Mutating a minibinder against RimM

The target is RimM, a bacterial ribosome maturation factor. Every structure and binding effect here is computed, and none has been measured.

Target: MRSSLPSQFVPLGKILQEWGIKGQLRFRSFNSESDLYTGLSAIYIEGEAEPRTLEQARRHGRDWLFKLKDYENPETARELRGKILGLPRDQLPPLSEGEIYLNDLLGLKVVDSDGLEIGKVVGFLPVGEGQVLRIEREEGMEALVPFRGDFVLETNLEKEKIRLTELAKELL

Starting design: GFFFFFFDNLDDFISAVKVVALNPKYRPEALKLLSEAQEVKRKGKSKDEIYDIEEKLLDFLLDNGGPSGDYVRQ

Co-folded model of the target and the binder:
Amino acid sequence: MRSSLPSQFVPLGKILQEWGIKGQLRFRSFNSESDLYTGLSAIYIEGEAEPRTLEQARRHGRDWLFKLKDYENPETARELRGKILGLPRDQLPPLSEGEIYLNDLLGLKVVDSDGLEIGKVVGFLPVGEGQVLRIEREEGMEALVPFRGDFVLETNLEKEKIRLTELAKELL
Amino acid sequence: GFFFFFFDNLDDFISAVKVVALNPKYRPEALKLLSEAQEVKRKGKSKDEIYDIEEKLLDFLLDNGGPSGDYVRQ
């Protein structure tokens, strides 16, 4: 029997404001380098069970200009200002080898180089050129471990586990 | 984290910028933005003013290693 679980909504960006006179929306992707929206035909507004039809998406500086079906003028488009848009996890495109969605890292068990369980991923700290894992440890303590090869030996999404390097022990 | 904030409201952005402020490189600008954002929040400004400051905080986060992407590379 195949398990039928609802896919988790993954926020992808925020509608900043209406744009133009024909109902377009200026959308800021949380990932400024993402090209996910090119050719995308549907997108969800956070909290809504049904997707909205995305008729057009094109880059506009650091933003995107979206046109959603049925939003044909600035007055109605303005109603969407501030909304978070996203997709269910199972609709996100596959990534290149070695790339991992941040959403997939949340809740993963973290073990040290010896296999000792030290906690779980509860968030991220955007420092420098990448992400720092926020790891909740026992007794409410938190560890901050940069997500890079010096500190992360292996990320195993199938086993829901991250193994840290020996060097990472100095951060624990 | 990036997904725990959801960026639904001003408080989510403020929380993310506070995390960036832990890095001394970004702290002076982060603190200025936090002061501005907290003033907007305290005065009960209009939704447009709230969205304007949210965009400013999001600009800062994206420019300085904030919610820089929905994926990482091993």
């Amino acid at each position: 029997m195949r398990s039928s679980l609802p896919s988790q909504f993954v926020p992808l960006g925020k509608i900043l404001q209406e744009w133009g006179i024909k109902g377009q929306l200026r959308f800021r992707s949380f990932n400024s380098e993402s090209d996910l929206y090119t050719g995308l035909s549907a997108i969800y507004i956070e909290g809504e069970a049904e997707p909205r039809t995305l008729e057009q998406a094109r880059r506009h500086g650091r933003d995107w200009l979206f046109k959603l079906k049925d939003y044909e003028n600035p007055e109605t488009a303005r109603e969407l200002r501030g909304k978070i848009l996203g997709l269910p996890r199972d609709q996100l495109p596959p990534l290149s080898e070695g790339e991992i969605y941040l959403n997939d890292l949340l809740g993963l068990k973290v073990v040290d180089s010896d296999g000792l369980e030290i906690g779980k991923v509860v968030g991220f700290l955007p420092v420098g050129e990448g992400q720092v894992l926020r790891i909740e440890r026992e007794e409410g303590m938190e560890a901050l471990v940069p997500f890079r090869g010096d500190f992360v030996l292996e990320t195993n999404l199938e086993k829901e586990k991250i193994r840290l390097t020996e060097l990472a022990k100095e951060l624990l | 984290g990036f997904f725990f904030f959801f960026f639904d409201n001003l408080d989510d952005f403020i929380s993310a910028v506070k995390v960036v402020a832990l890095n001394p490189k970004y702290r002076p600008e982060a603190l200025k933005l936090l002061s501005e954002a907290q003033e907007v929040k305290r005065k009960g400004k209009s939704k447009d003013e709230i969205y304007d400051i949210e965009e400013k905080l999001l600009d800062f986060l994206l420019d300085n290693g904030g919610p820089s992407g929905d994926y990482v590379r091993q």

The 74-residue binder lays its third helix against a basic patch of RimM formed by Lys14, Arg26, Arg28, Arg62 and Arg81. Its C-terminal strand pairs with the backbone around RimM's Ile100, and its phenylalanine-rich N-terminal loop touches the target's Phe30 and Leu106. Each design below mutates the parent, meaning the best design so far.

1. E55D shortens the binder's Glu55, which packs against RimM's Leu16 and forms salt bridges with Arg26 and Arg28. The predicted effect on binding, judged against the parent, is a large reduction. No reliable pose emerges. Aspartate keeps the charge but is a methylene shorter, so reach probably matters here.

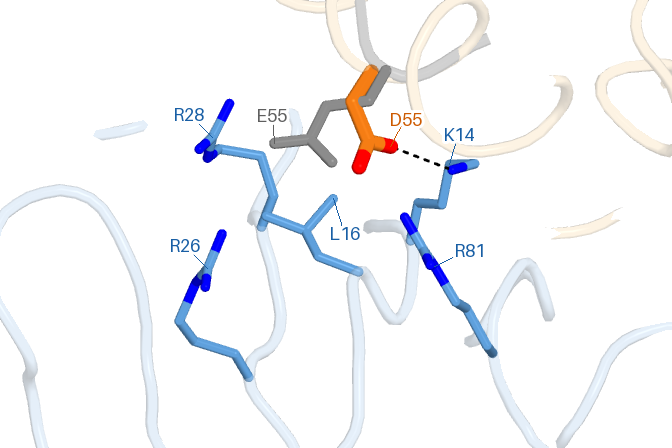
E55D near RimM's Leu16, Arg26 and Arg28, with the old side chain gray, the new one orange and target residues blue. Each close-up shows one of several predicted models, with close polar atoms joined by dashes; a bond that most other predictions lack is treated as absent in the text.

2. E55W puts tryptophan in place of the same glutamate, beside the target's Arg26 and Arg28. The model suggests that this leaves affinity far lower than before. Again the binder has no convincing placement. The ring cannot form salt bridges and may be too bulky for the site.

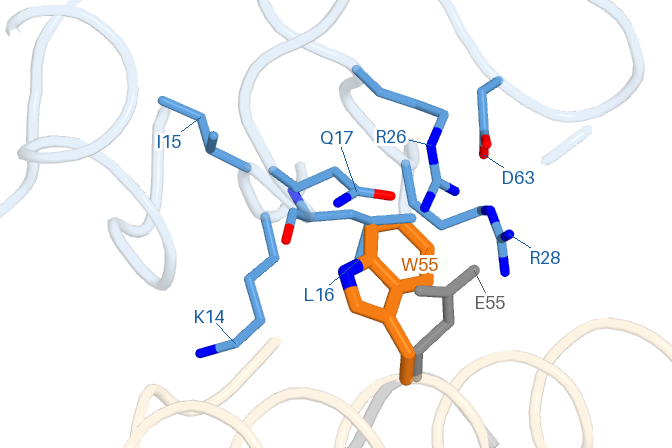
E55W laid onto the parent's pose, near RimM's Leu16, Arg26 and Arg28.

3. D48W+L62Y changes both ends of the binder's third helix, where Asp48 pairs with RimM's Arg81 and Leu62 rests on its Arg28. Predicted binding is down against the parent. Trp48 packs against the target's Arg78 and Arg81, while Tyr62 touches Arg28, Ser32 and Arg62 and hydrogen bonds to the Ser29 backbone. However, binder positions 48 and 55 lose their salt bridges to Arg81 and Arg28 respectively, and Phe7 loses a backbone hydrogen bond. The added packing apparently fails to compensate.

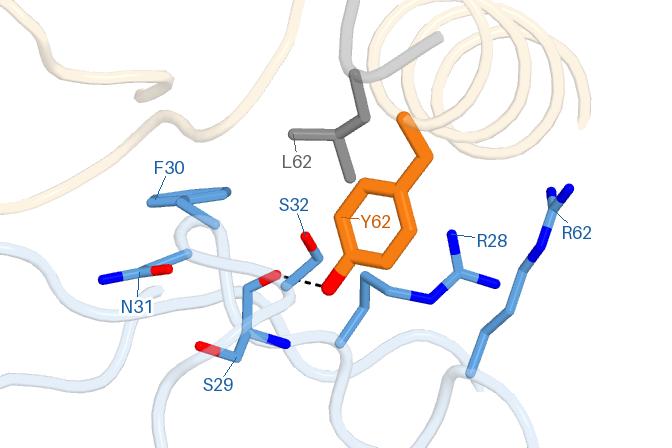
L62Y with RimM's Arg28, Ser29, Ser32 and Arg62.

4. Y51F+L58I alters the binder's Tyr51, which lies on RimM's Arg81 and Gly82, and Leu58, which lies on its Arg28 and Phe30. The computed effect is a large drop in binding. The model cannot place the binder with confidence. Both swaps look conservative, but losing a hydroxyl or adding a beta-branched residue to the helix could each be responsible.

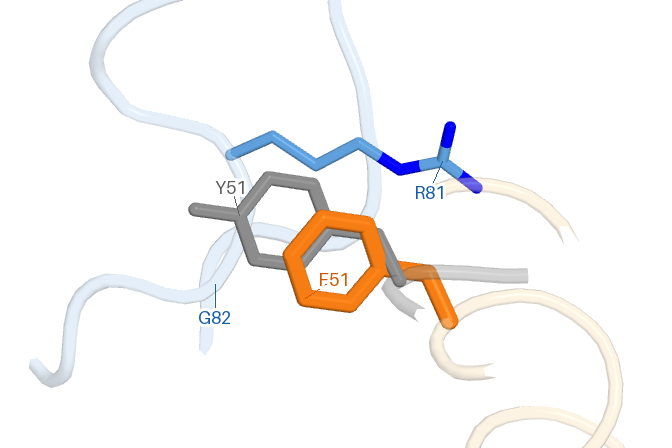
Y51F beside RimM's Arg81 and Gly82.

5. F7R+V72Y changes both ends of the binder. Phe7 touches RimM's Phe30 and makes a backbone hydrogen bond to Lys14, while Val72 pairs with the Ile100 backbone and touches Leu102, Gln131 and Phe147. The model puts affinity lower than before. Tyr72 keeps those contacts and adds a hydrogen bond to the target's Phe147 backbone, but Arg7 makes no lasting contact. That makes position 7 the likelier culprit, though neither mutation is tested alone.

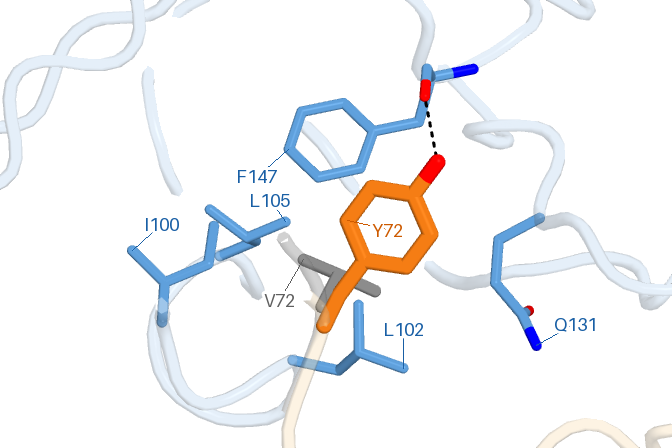
V72Y among RimM's Ile100, Leu102, Gln131 and Phe147.

6. F4N+V19K replaces the binder's Phe4, which touches RimM's Leu106 and Gly123, and Val19, a first-helix residue with no consistent contact. Predicted binding is about flat. Asn4 only grazes the target's Pro11, and Lys19 packs on Leu125, close to the like charge of Arg134. Either both sites are tolerant or the effects cancel.

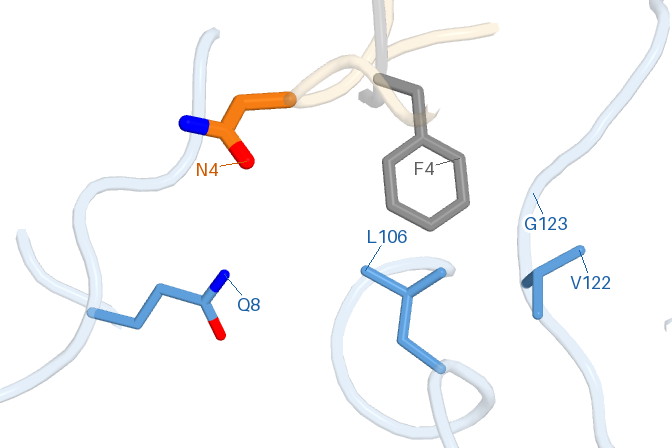
F4N near RimM's Leu106 and Gly123.

7. Y26F+L58E changes the binder's Tyr26, in the second helix without a stable target contact, and Leu58, against RimM's Arg28 and Phe30. The modelled effect on binding is a steep reduction. No trustworthy pose results. An acid might seem to suit the arginine, but a charge against the phenylalanine ring is plausibly costly. Y26F may also contribute.

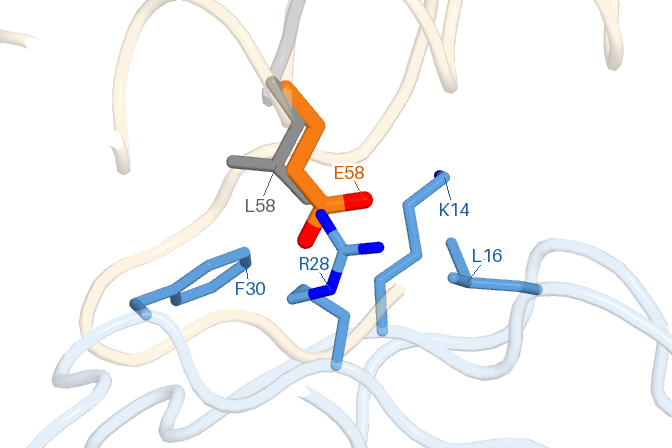
L58E laid onto the parent's pose, near RimM's Arg28 and Phe30.

8. F7D+V19S swaps out the binder's Phe7, which contacts RimM's Lys14 and Phe30, and Val19, which has no regular partner. The model suggests lower affinity than the parent's. Ser19 touches the target's Leu125, while Asp7 disengages, as Arg7 did. Opposite charges giving the same result suggests that the missing phenyl ring is the problem.

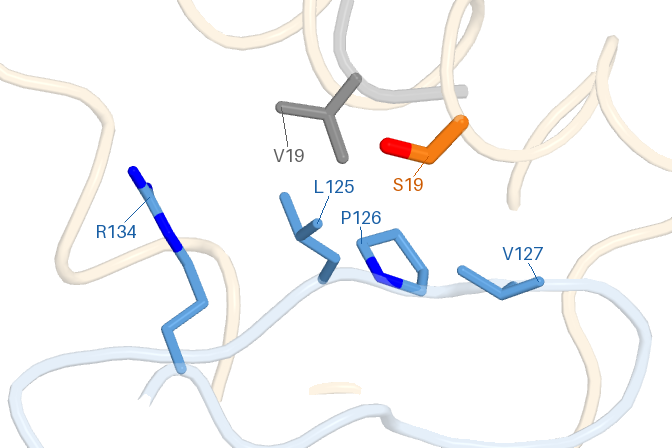
V19S near RimM's Leu125 and Arg134.

9. D48R+E54T replaces the binder's Asp48 and Glu54, which form salt bridges with RimM's Arg81 and Lys14 respectively. Predicted binding is sharply down. The complex has no dependable pose. Removing acids and adding a positive charge opposite a basic surface is a likely cause, though the mutations cannot be separated.

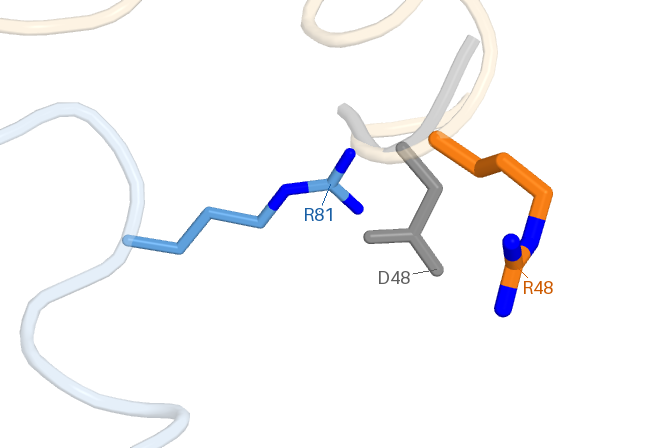
D48R laid onto the parent's pose, beside RimM's Arg81.

10. G66D adds a side chain in the loop leading to the binder's strand, where Gly66 has no persistent target contact. The predicted effect is a reduction in binding. Asp66 just brushes RimM's Val127 and Arg148, and the pose shifts. The binder's Phe7 and Asp70 lose backbone hydrogen bonds, and Tyr71 leaves the target's Leu95. Glycine's flexibility may help seat the strand.

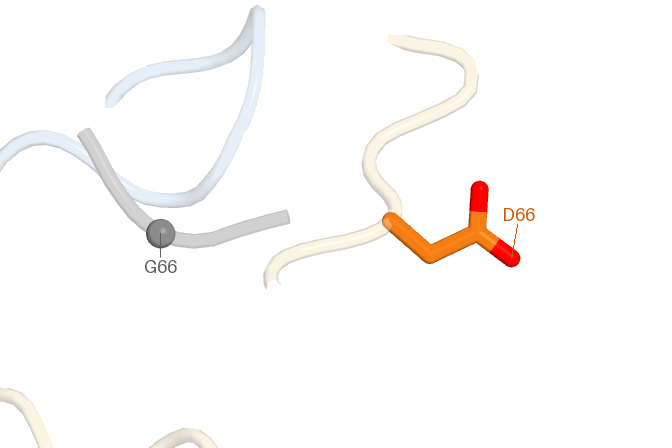
G66D, with the parent laid onto the new pose.

11. D70W replaces the binder's Asp70, just before the strand, which touches RimM's Leu12 and Tyr101, hydrogen bonds to Asn31 and pairs with the Leu102 backbone. The model suggests that this leaves affinity higher than before. Trp70 keeps the pairing, hydrogen bonds to the target's Leu12 backbone and packs among Leu12, Phe30, Asn31, Ser34, Leu36, Tyr37 and Tyr101. The indole seems to fill a largely hydrophobic pocket that aspartate underused. This design becomes the parent.

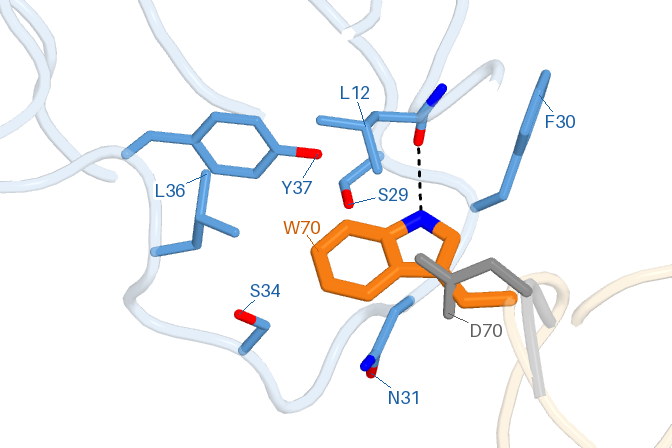
D70W among RimM's Leu12, Phe30, Asn31, Ser34, Leu36 and Tyr37.

12. L62E changes the binder's Leu62, which in the new parent packs against RimM's Arg28 and Phe30. Computed binding is essentially flat. Glu62 forms salt bridges with the target's Arg28 and Arg62, but the leucine's packing goes, as does the contact from binder Leu58 to Arg28. It looks like an even trade, and the parent stays.

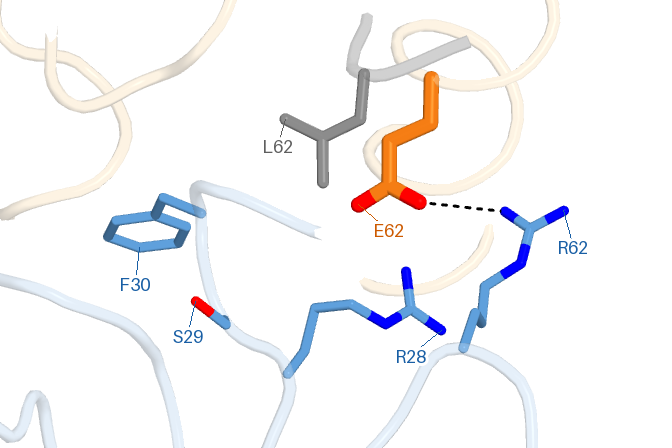
L62E near RimM's Arg28, Phe30 and Arg62.

13. F6I+V19Q alters the binder's Phe6, now on RimM's Phe124, Leu125 and Arg134, and Val19, now on its Leu125 and Val127. The predicted effect is neutral. Ile6 drifts out of contact and Gln19 keeps only Leu125. The binder's Phe3 picks up the target's Phe124, perhaps covering the loss.

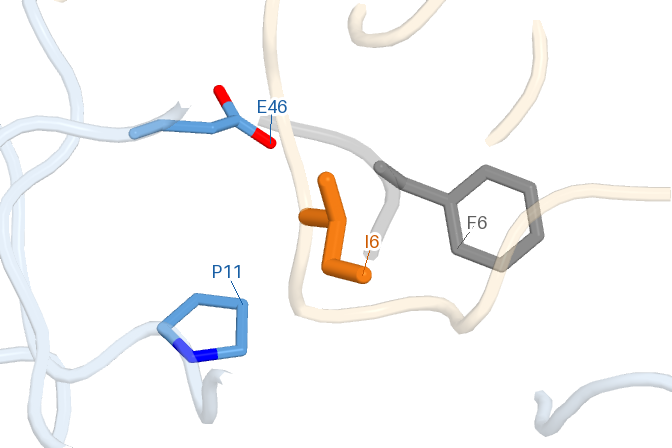
F6I near RimM's Pro11 and Glu46, with the parent laid onto the new pose.

14. F4Y+D59S changes the binder's Phe4, which touches RimM's Leu106, and Asp59, which forms salt bridges with its Arg28 and Arg62. The model places affinity above the parent's. Tyr4 packs on the target's Pro11, Ser59 hydrogen bonds to Arg28, and binder Leu58 gains a contact with Lys14. With salt bridges and some peripheral packing lost, the contacts do not readily explain the gain, and neither mutation can be credited alone. Both carry forward, alongside D70W.

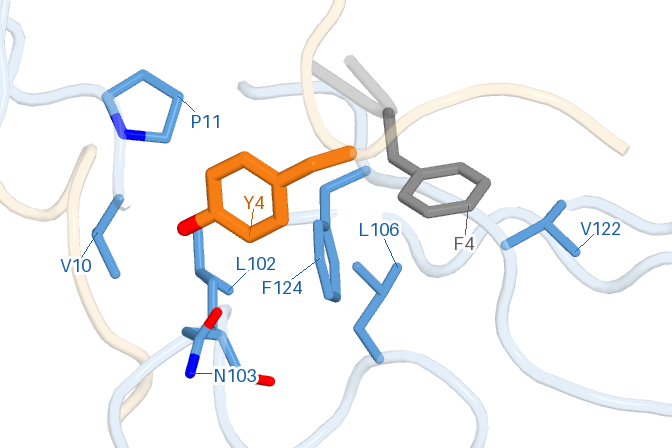
F4Y near RimM's Pro11, Leu102 and Leu106.

15. F13Y adds a hydroxyl to the binder's Phe13, which leans on RimM's Lys14 from the first helix. Predicted binding is level with the parent. Tyr13 hydrogen bonds to that lysine while binder Phe7 loses its own bond to it, so the changes may cancel.

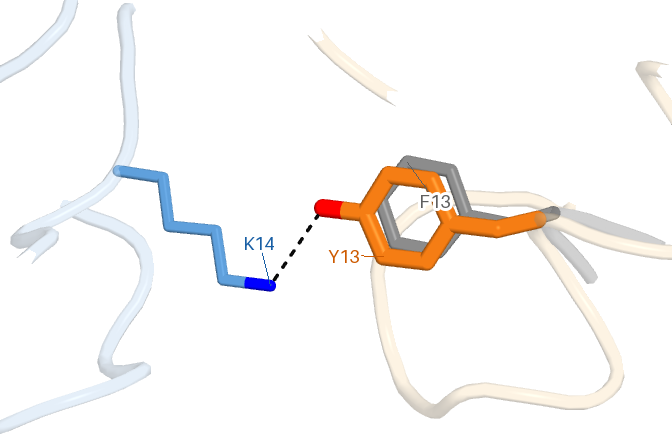
F13Y beside RimM's Lys14.

16. E55I+L58M replaces the binder's Glu55, against RimM's Leu16, Arg26 and Arg28, and Leu58, against its Lys14, Arg28 and Phe30. The computed effect on binding is a reduction. The binder still docks, with Ile55 on the target's Lys14 and Leu16 and Met58 on Lys14 and Arg28. But the salt bridges from position 55 vanish, and both Met58 and binder Phe7 are off Phe30. These losses probably outweigh new hydrogen bonds from binder Tyr51 to the target backbone.

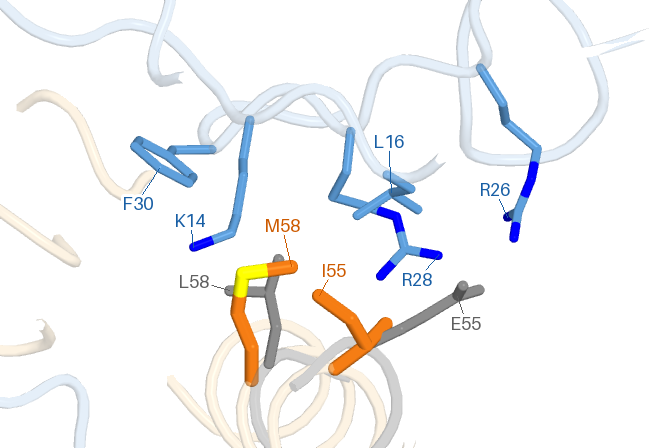
E55I+L58M near RimM's Lys14, Leu16, Arg26, Arg28 and Phe30.

The best design overall is number 14, carrying F4Y+D59S+D70W. It is predicted to bind far better than the start, with a confidently modelled interface.

Final design: GFFYFFFDNLDDFISAVKVVALNPKYRPEALKLLSEAQEVKRKGKSKDEIYDIEEKLLSFLLDNGGPSGWYVRQ

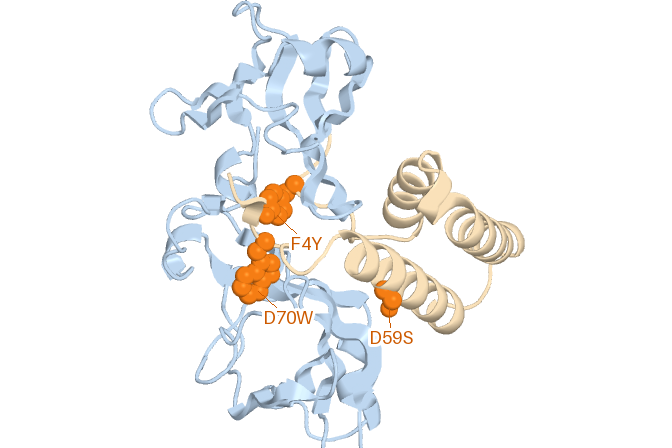
The final complex, with RimM pale blue, the binder pale orange and the mutated side chains as orange spheres.

So what does RimM want? The predictions favor tryptophan at binder position 70, in the pocket lined by the target's Leu12, Phe30, Leu36 and Tyr37, followed by a strand paired with Ile100. Against the basic patch they favor glutamate at position 55, where a shorter acid or a bulky ring does badly. On evidence from paired mutations, they also favor keeping the binder's Asp48, Glu54 and Tyr51, with Phe7 and Leu58 against RimM's Phe30.

Not every arginine needs an acidic partner: the predictions prefer serine at binder position 59 together with tyrosine at 4, and accept leucine or glutamate at 62. Positions 6, 13 and 19 appear to have some latitude. They argue against a charge at 7 or 58, a positive residue facing RimM's Arg81, and aspartate in place of the binder's Gly66.